Side-chain changes in a minibinder against a VOC domain-containing protein

The target is a VOC domain-containing protein from Paenibacillaceae, or possibly one domain of it.

Target sequence: MTSKEVNVATQSFEIKKVINCCIPVVNVKESAEWYVKHLGCKYEGELTEDHTFLRLSSGPDLDLIRVDEVKQLSQNGWVIPVINFHCDDAKALHKHLKENGVLIEEIVDHSWVGFSFEMYDLNGNKIIVWQANF

Starting binder, 68 residues: SRRSRRARTSRPERRDIVLRLYQQLIRRPGYDENDPAVARLLALMQQAVDDGSAFDELLDAYEAYAAQ

In silico complex, binder last:
């Protein structure tokens, strides 16, 4: 196999991948510290009053962007999450978060599929965490 | 063509699709895990990651279920 490029000019106008996931926050430094402490994110690059990036072990970075107020969107009484995360051990993470006073809902047992739970960051953004067992 | 594409779906891709279908299923209005049609879909999902024939059957069954 040569250094053959995948020179596929089939759709030059297509979206390829997610680069960042934007999360609105009211205080960038405080929110970044919260994500680092509770969810194991890592600082990546510049931290200013208006924004910062946080790196996960894989996938796109989080882009924390300052807003004056975080507003939840809901449908039929269900608050729409801003993001879904994967973790390797939902029961252990759930216990840790609950013990550290994070606003968190009960873990859901999806049998052979795995586990999930809903939680809220310090700004009121809803987050869903999944452990897929397959 | 659709069957041809399904036959070429890799195991990692089947895994992603199965997770998405499960999330969609449990979020549908009126989701009832005791509904025999739902139970069949869940059983197919459990097999589909490792069994391309079960995966093809899952896709057809889900489409039929969702069309109701």
């Amino acid at each position: 196999m040569t250094s053959k490029e995948v020179n596929v000019a089939t759709q030059s106008f297509e979206i390829k991948k997610v680069i960042n996931c934007c999360i609105p926050v009211v205080n960038v430094k405080e929110s970044a510290e919260w994500y680092v402490k509770h969810l194991g994110c890592k600082y990546e690059g510049e931290l200013t009053e208006d924004h910062t990036f946080l790196r996960l072990s894989s996938g796109p970075d989080l882009d924390l962007i300052r807003v004056d107020e975080v507003k939840q969107l809901s449908q039929n009484g269900w608050v729409i999450p801003v993001i879904n995360f994967h973790c390797d051990d939902a029961k252990a993470l759930h216990k840790h978060l609950k013990e550290n006073g994070v606003l968190i809902e009960e873990i859901v047992d999806h049998s052979w599929v795995g586990f999930s739970f809903e939680m809220y960051d310090l700004n009121g953004n809803k987050i869903i965490v999944w452990q897929a067992n397959f | 063509s659709r069957r041809s594409r399904r036959a070429r779906t890799s195991r990692p891709e089947r895994r992603d699709i199965v997770l998405r279908l499960y999330q969609q299923l449990i979020r549908r209005p009126g989701y009832d895990e005791n509904d025999p049609a739902v139970a069949r879909l869940l059983a197919l999902m459990q097999q589909a990651v490792d069994d391309g024939s079960a995966f093809d059957e899952l896709l057809d069954a889900y489409e039929a279920y969702a069309a109701q």

The site is rich in aromatic side chains, with target N84, H110, V113, W130 and A132 on strands and W78, W112 and F134 in loops. The binder faces it with helices 2 and 3. All structures and outcomes here come from comparing computed models, and none is measured. Each trial changes binder residues in the incumbent, the best design so far.

Trial 1. R27→M and Q46→L. R27 on helix 2 grazes target N84 and I128, while Q46 on helix 3 rests against target W112. Calculations indicate that the pair disfavors complex formation. The variant cannot be placed reliably, so the cost of these two hydrophobic replacements goes unexplained.

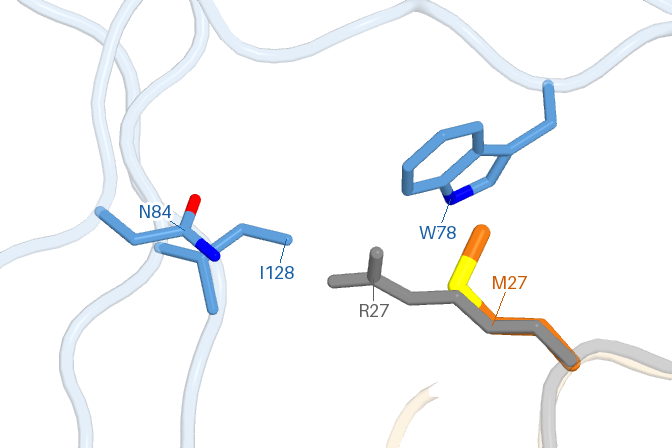
R27→M near target W78, N84 and I128, with the old side chain gray, the new one orange and target residues blue. In every panel, a dashed line is a polar contact in that particular model; the description keeps to bonds found in a majority of the models.

Trial 2. R15→L and Q46→I. R15 on helix 2 lies against target F134 and hydrogen-bonds to its backbone; Q46 meets target W112. Following these changes, the target is predicted to be bound far worse. No dependable pose emerges. Leucine's side chain cannot donate that hydrogen bond, which may be part of the cause.

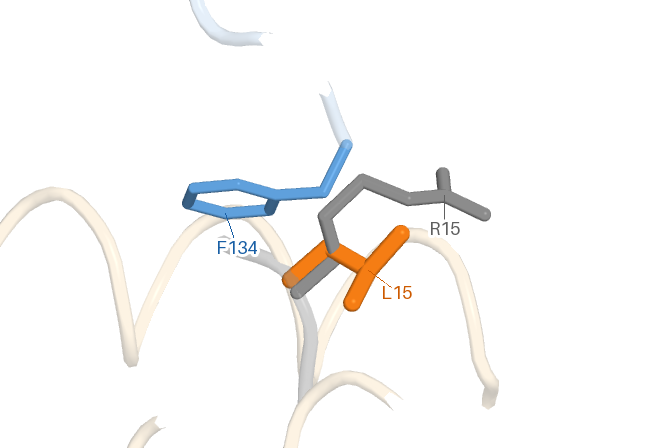
R15→L beside target F134.

Trial 3. L19→A and Q46→R. L19 on helix 2 touches target W130 and F134, and Q46 touches target W112. Owing to the pair, the modelled complex weakens greatly, and its geometry is uncertain. Alanine may leave a gap between the aromatic rings, though neither change is isolated.

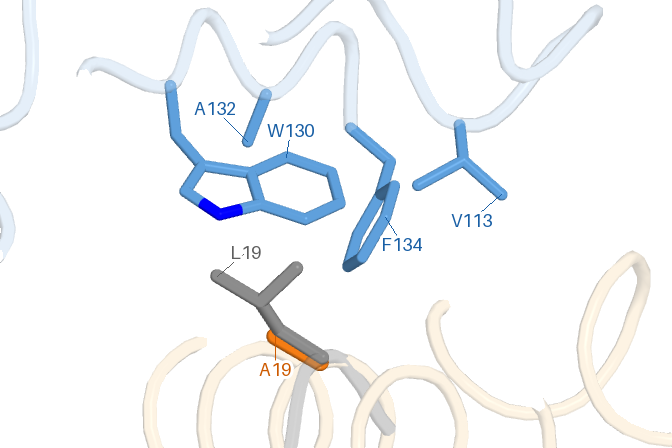
L19→A among target V113, W130, A132 and F134.

Trial 4. V18→H and I26→N, both on helix 2. V18 contacts target F134, while I26 skims target H110 and W130. The computed effect on binding is strongly detrimental. There is no trustworthy pose, but polar groups plausibly suit this ring-lined surface poorly.

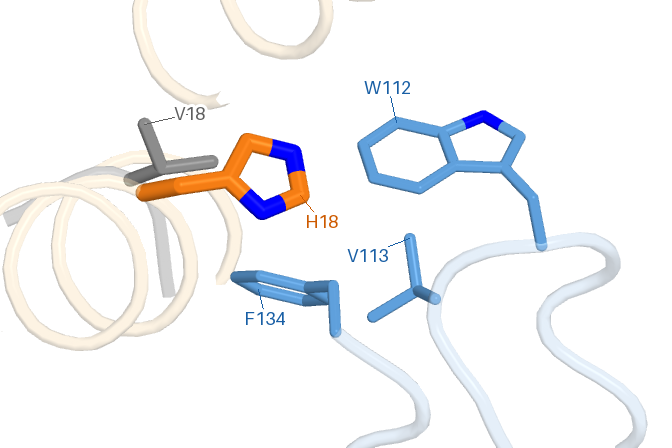
V18→H, laid onto the incumbent's pose, with target W112, V113 and F134.

Trial 5. The changes are L42→A and Q46→Y on helix 3, where L42 just reaches target W112 and Q46 leans on it. Predicted call: sharply reduces binding. The model settles on no clear arrangement. Lost hydrophobic surface at 42 or an awkward ring at 46 could be responsible.

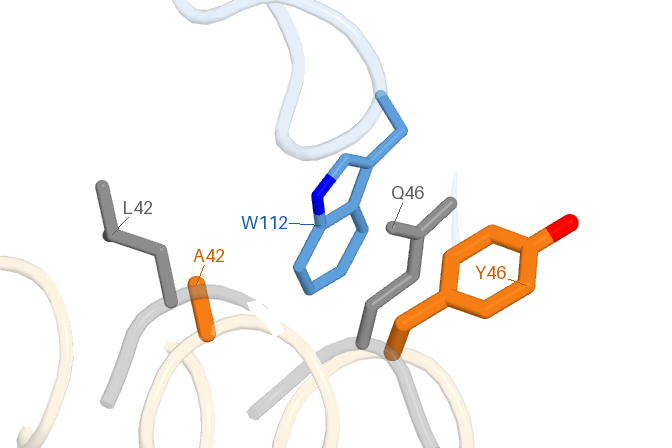
Q46→Y and L42→A around target W112.

Trial 6. R15→K alone. R15 contacts target F134 and hydrogen-bonds to its backbone. Calculations indicate that the change is about neutral toward complex formation, so the incumbent stays. Lysine keeps both interactions, probably because it also carries a charged donor on a long, flexible chain.

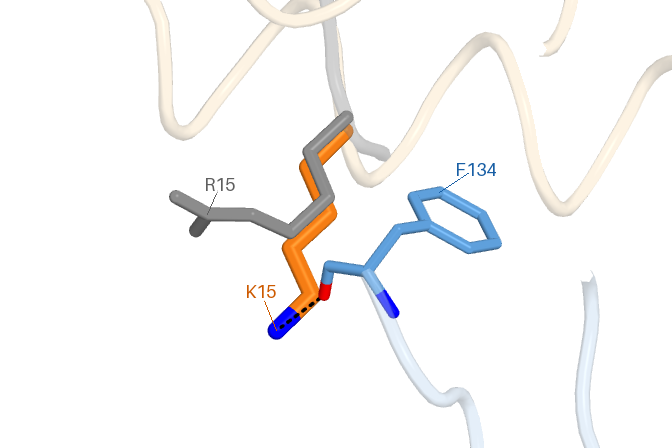
R15→K beside target F134.

Trial 7. R15→I and I26→L. R15 supplies the hydrogen bond to target F134, and I26 lightly brushes target H110 and W130. With both changes, the target is expected to be bound far worse. The binder's placement is unresolved. As in trial 2, position 15 loses its donor, a plausible shared cause.

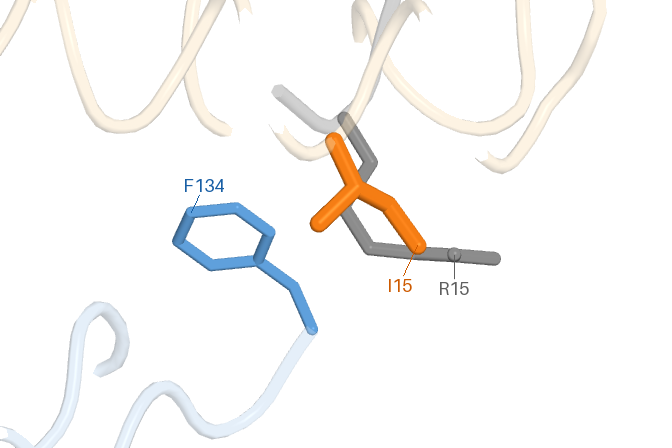
R15→I beside target F134.

Trial 8. L19→V and R27→Y. L19 spans target W130 and F134; R27 has marginal contact with target N84 and I128. Owing to these changes, the predicted complex weakens severely and has no reliable pose. Valine is shorter than leucine and less suited to a helix, either of which could matter, as could the tyrosine.

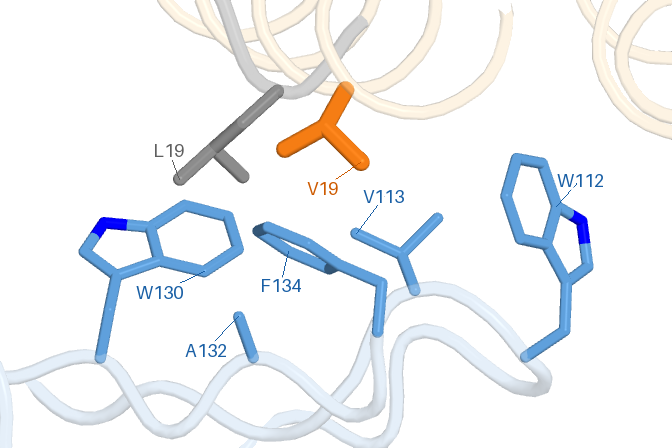
L19→V among target W112, V113, W130, A132 and F134.

Trial 9. L19→S and Q46→R. L19 sits against target W130 and F134, and Q46 against target W112. The modelled effect on binding is detrimental. R46 retains the W112 contact, while S19 keeps F134 but loses W130, the likely cost. The contacts do not explain why serine fares less badly than alanine in trial 3.

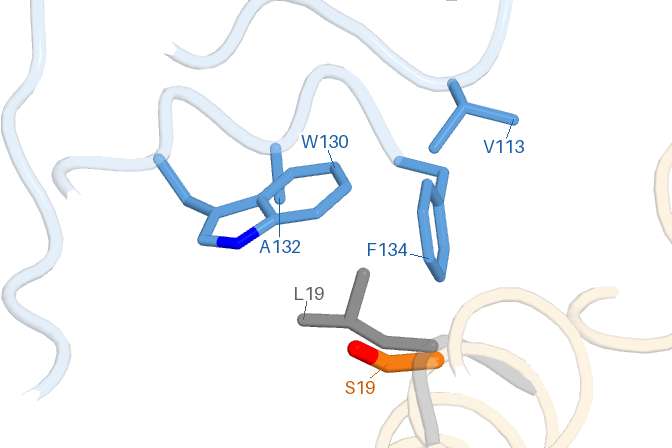
L19→S among target V113, W130, A132 and F134.

Trial 10. The change is L42→F, where leucine only grazes target W112. Predicted call: does essentially nothing to binding. F42 reaches target S111, W112 and V113, so wider contact alone appears insufficient. The starting design remains the incumbent.

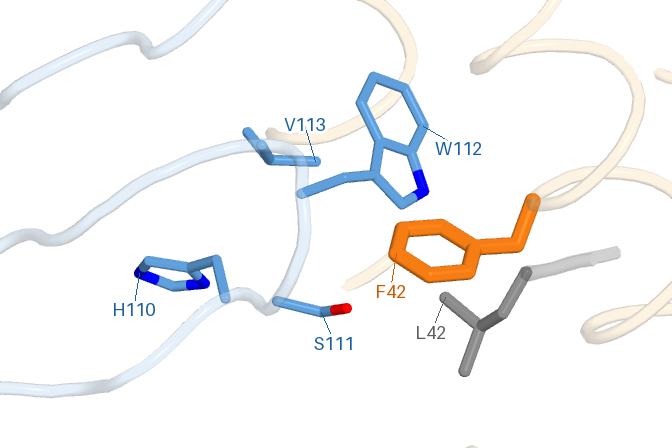
L42→F near target H110, S111, W112 and V113.

Trial 11. V18→T and Y22→L. V18 touches target F134. Y22 on helix 2 hydrogen-bonds to target H110 and nestles against it, V113 and W130. Calculations indicate that the pair strongly disfavors complex formation. No pose is convincing. Losing the tyrosine's ring and hydroxyl is a likely cause, and polarity at 18 may add to it.

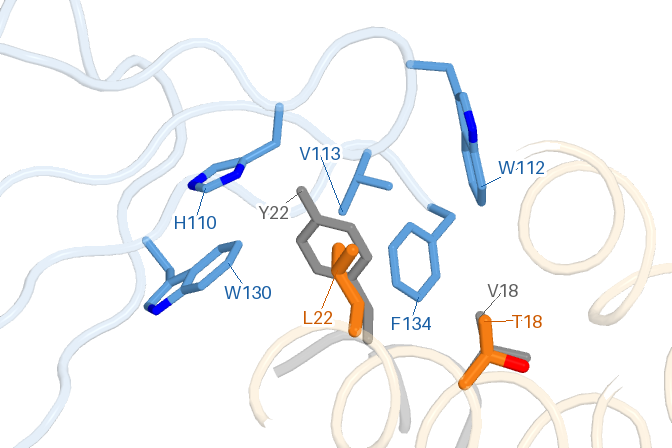
Y22→L and V18→T with target H110, W112, V113, W130 and F134.

Trial 12. R15→K and L42→M. R15 bonds to the backbone of target F134, and L42 scarcely meets target W112. Following these changes, the target is predicted to be bound better, and both enter the incumbent. K15 preserves the F134 interactions, while M42 settles against W112. Since R15→K alone is neutral, the gain probably involves methionine, whose flexible chain can follow the indole ring.

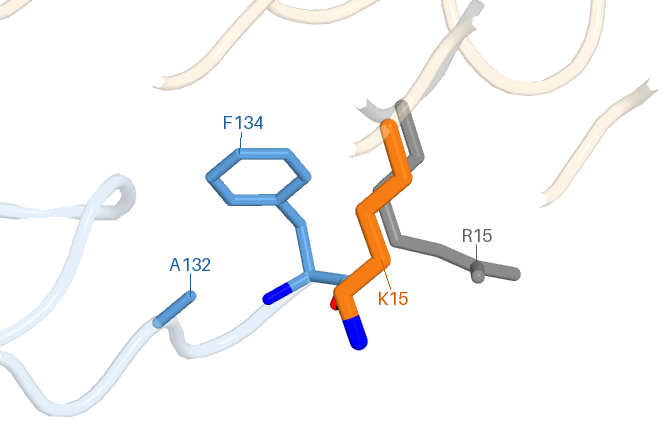
R15→K near target A132 and F134.

Trial 13. Q23→I and V49→L. Q23 on helix 2 contacts target W130, and V49 on helix 3 contacts target F134. Owing to the pair, the computed complex weakens, so neither is kept. Both contacts persist, and L49 also reaches target W112, leaving the decline unexplained.

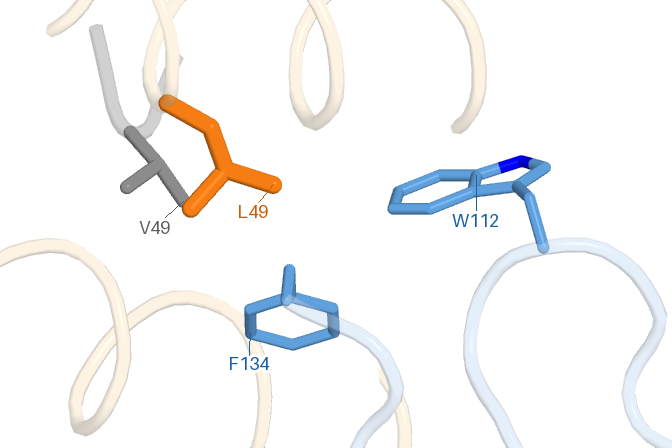
V49→L with target W112 and F134.

Trial 14. V18→I and Q46→R. V18 rests on target F134, and Q46 on target W112. The predicted effect on binding is favorable, and both changes carry forward. Each keeps its partner. Isoleucine may fill space better, or arginine may form a cation–π interaction with the tryptophan; the credit cannot be divided.

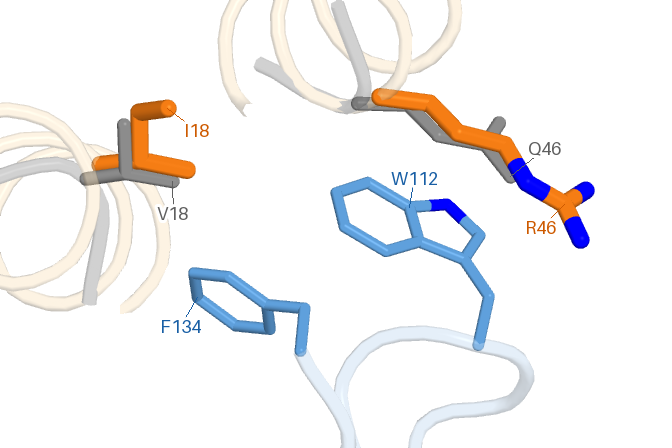
V18→I and Q46→R with target W112 and F134.

Trial 15. The change is L19→F, at a leucine that contacts only target W130 in this incumbent. Predicted call: enhances binding, and the change is kept. F19 touches target V113, W130 and F134, and binder I26 now lies against W130 too. The larger ring probably fills the space between these hydrophobic residues more completely.

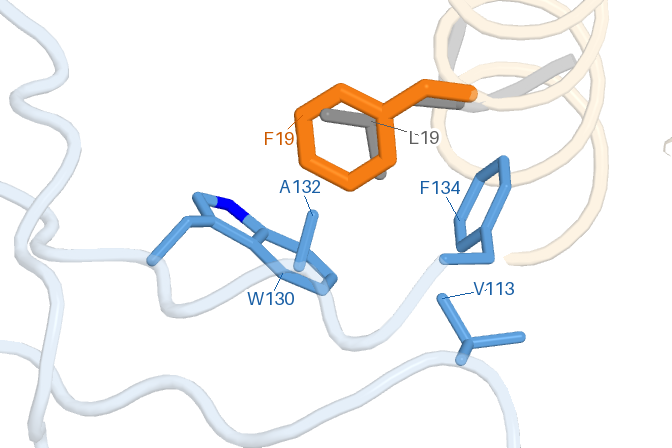
L19→F among target V113, W130, A132 and F134.

Trial 16. Y22→D alone. Y22 contacts target H110, V113 and W130, with a hydrogen bond to H110. Calculations indicate that the change strongly disfavors complex formation, and it is dropped. No credible pose remains. Short, charged aspartate presumably cannot cover the same surface and is costly to bury.

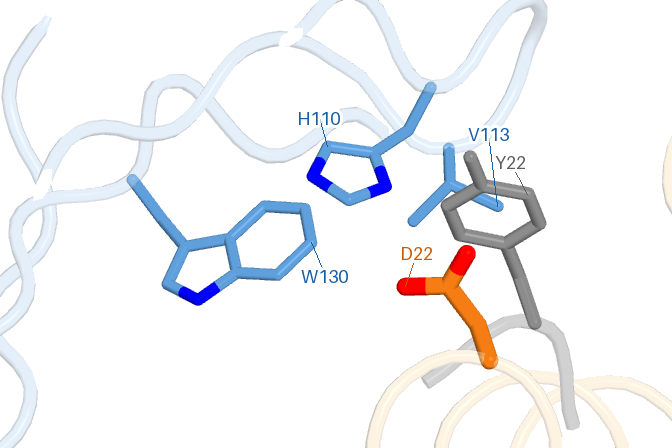
Y22→D near target H110, V113 and W130.

The best design overall comes from trial 15 and carries R15→K, V18→I, L19→F, L42→M and Q46→R. It is predicted to bind far better than the start, and its interface is modelled with confidence.

Final sequence: SRRSRRARTSRPERKDIIFRLYQQLIRRPGYDENDPAVARLMALMRQAVDDGSAFDELLDAYEAYAAQ

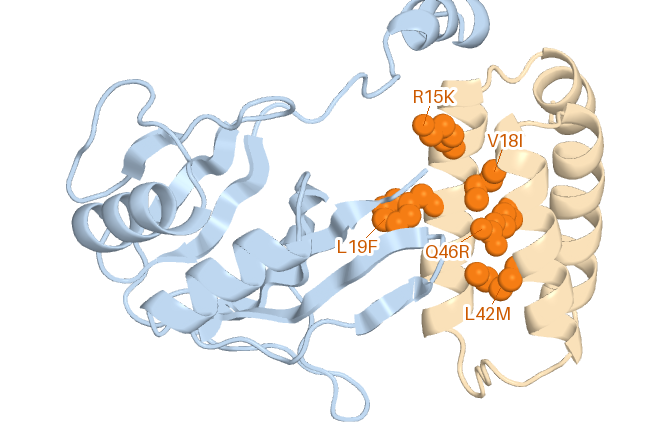
The whole final complex, with the target pale blue, the binder pale orange and side chains that differ from the start as orange spheres.

The predictions favor a binder that covers target W112, W130 and F134 with mostly hydrophobic side chains while hydrogen-bonding to H110 and the F134 backbone. On binder helix 2, that means a long donor such as lysine or arginine at 15, an aliphatic residue at 18, phenylalanine at 19 and tyrosine at 22, supported by I26. On helix 3, M42, M45 and R46 gather around target W112, and V49 meets target F134. M45 is untested, and R46 shows a gain only together with I18.

The predictions argue most directly against aspartate at 22. Paired changes also caution against aliphatic residues at 15, polar residues at 18, smaller side chains at 19 and leucine at 22. Extra bulk or hydrophobicity is no general remedy: phenylalanine at 42 brings no computed gain, and I23 with L49 brings a loss.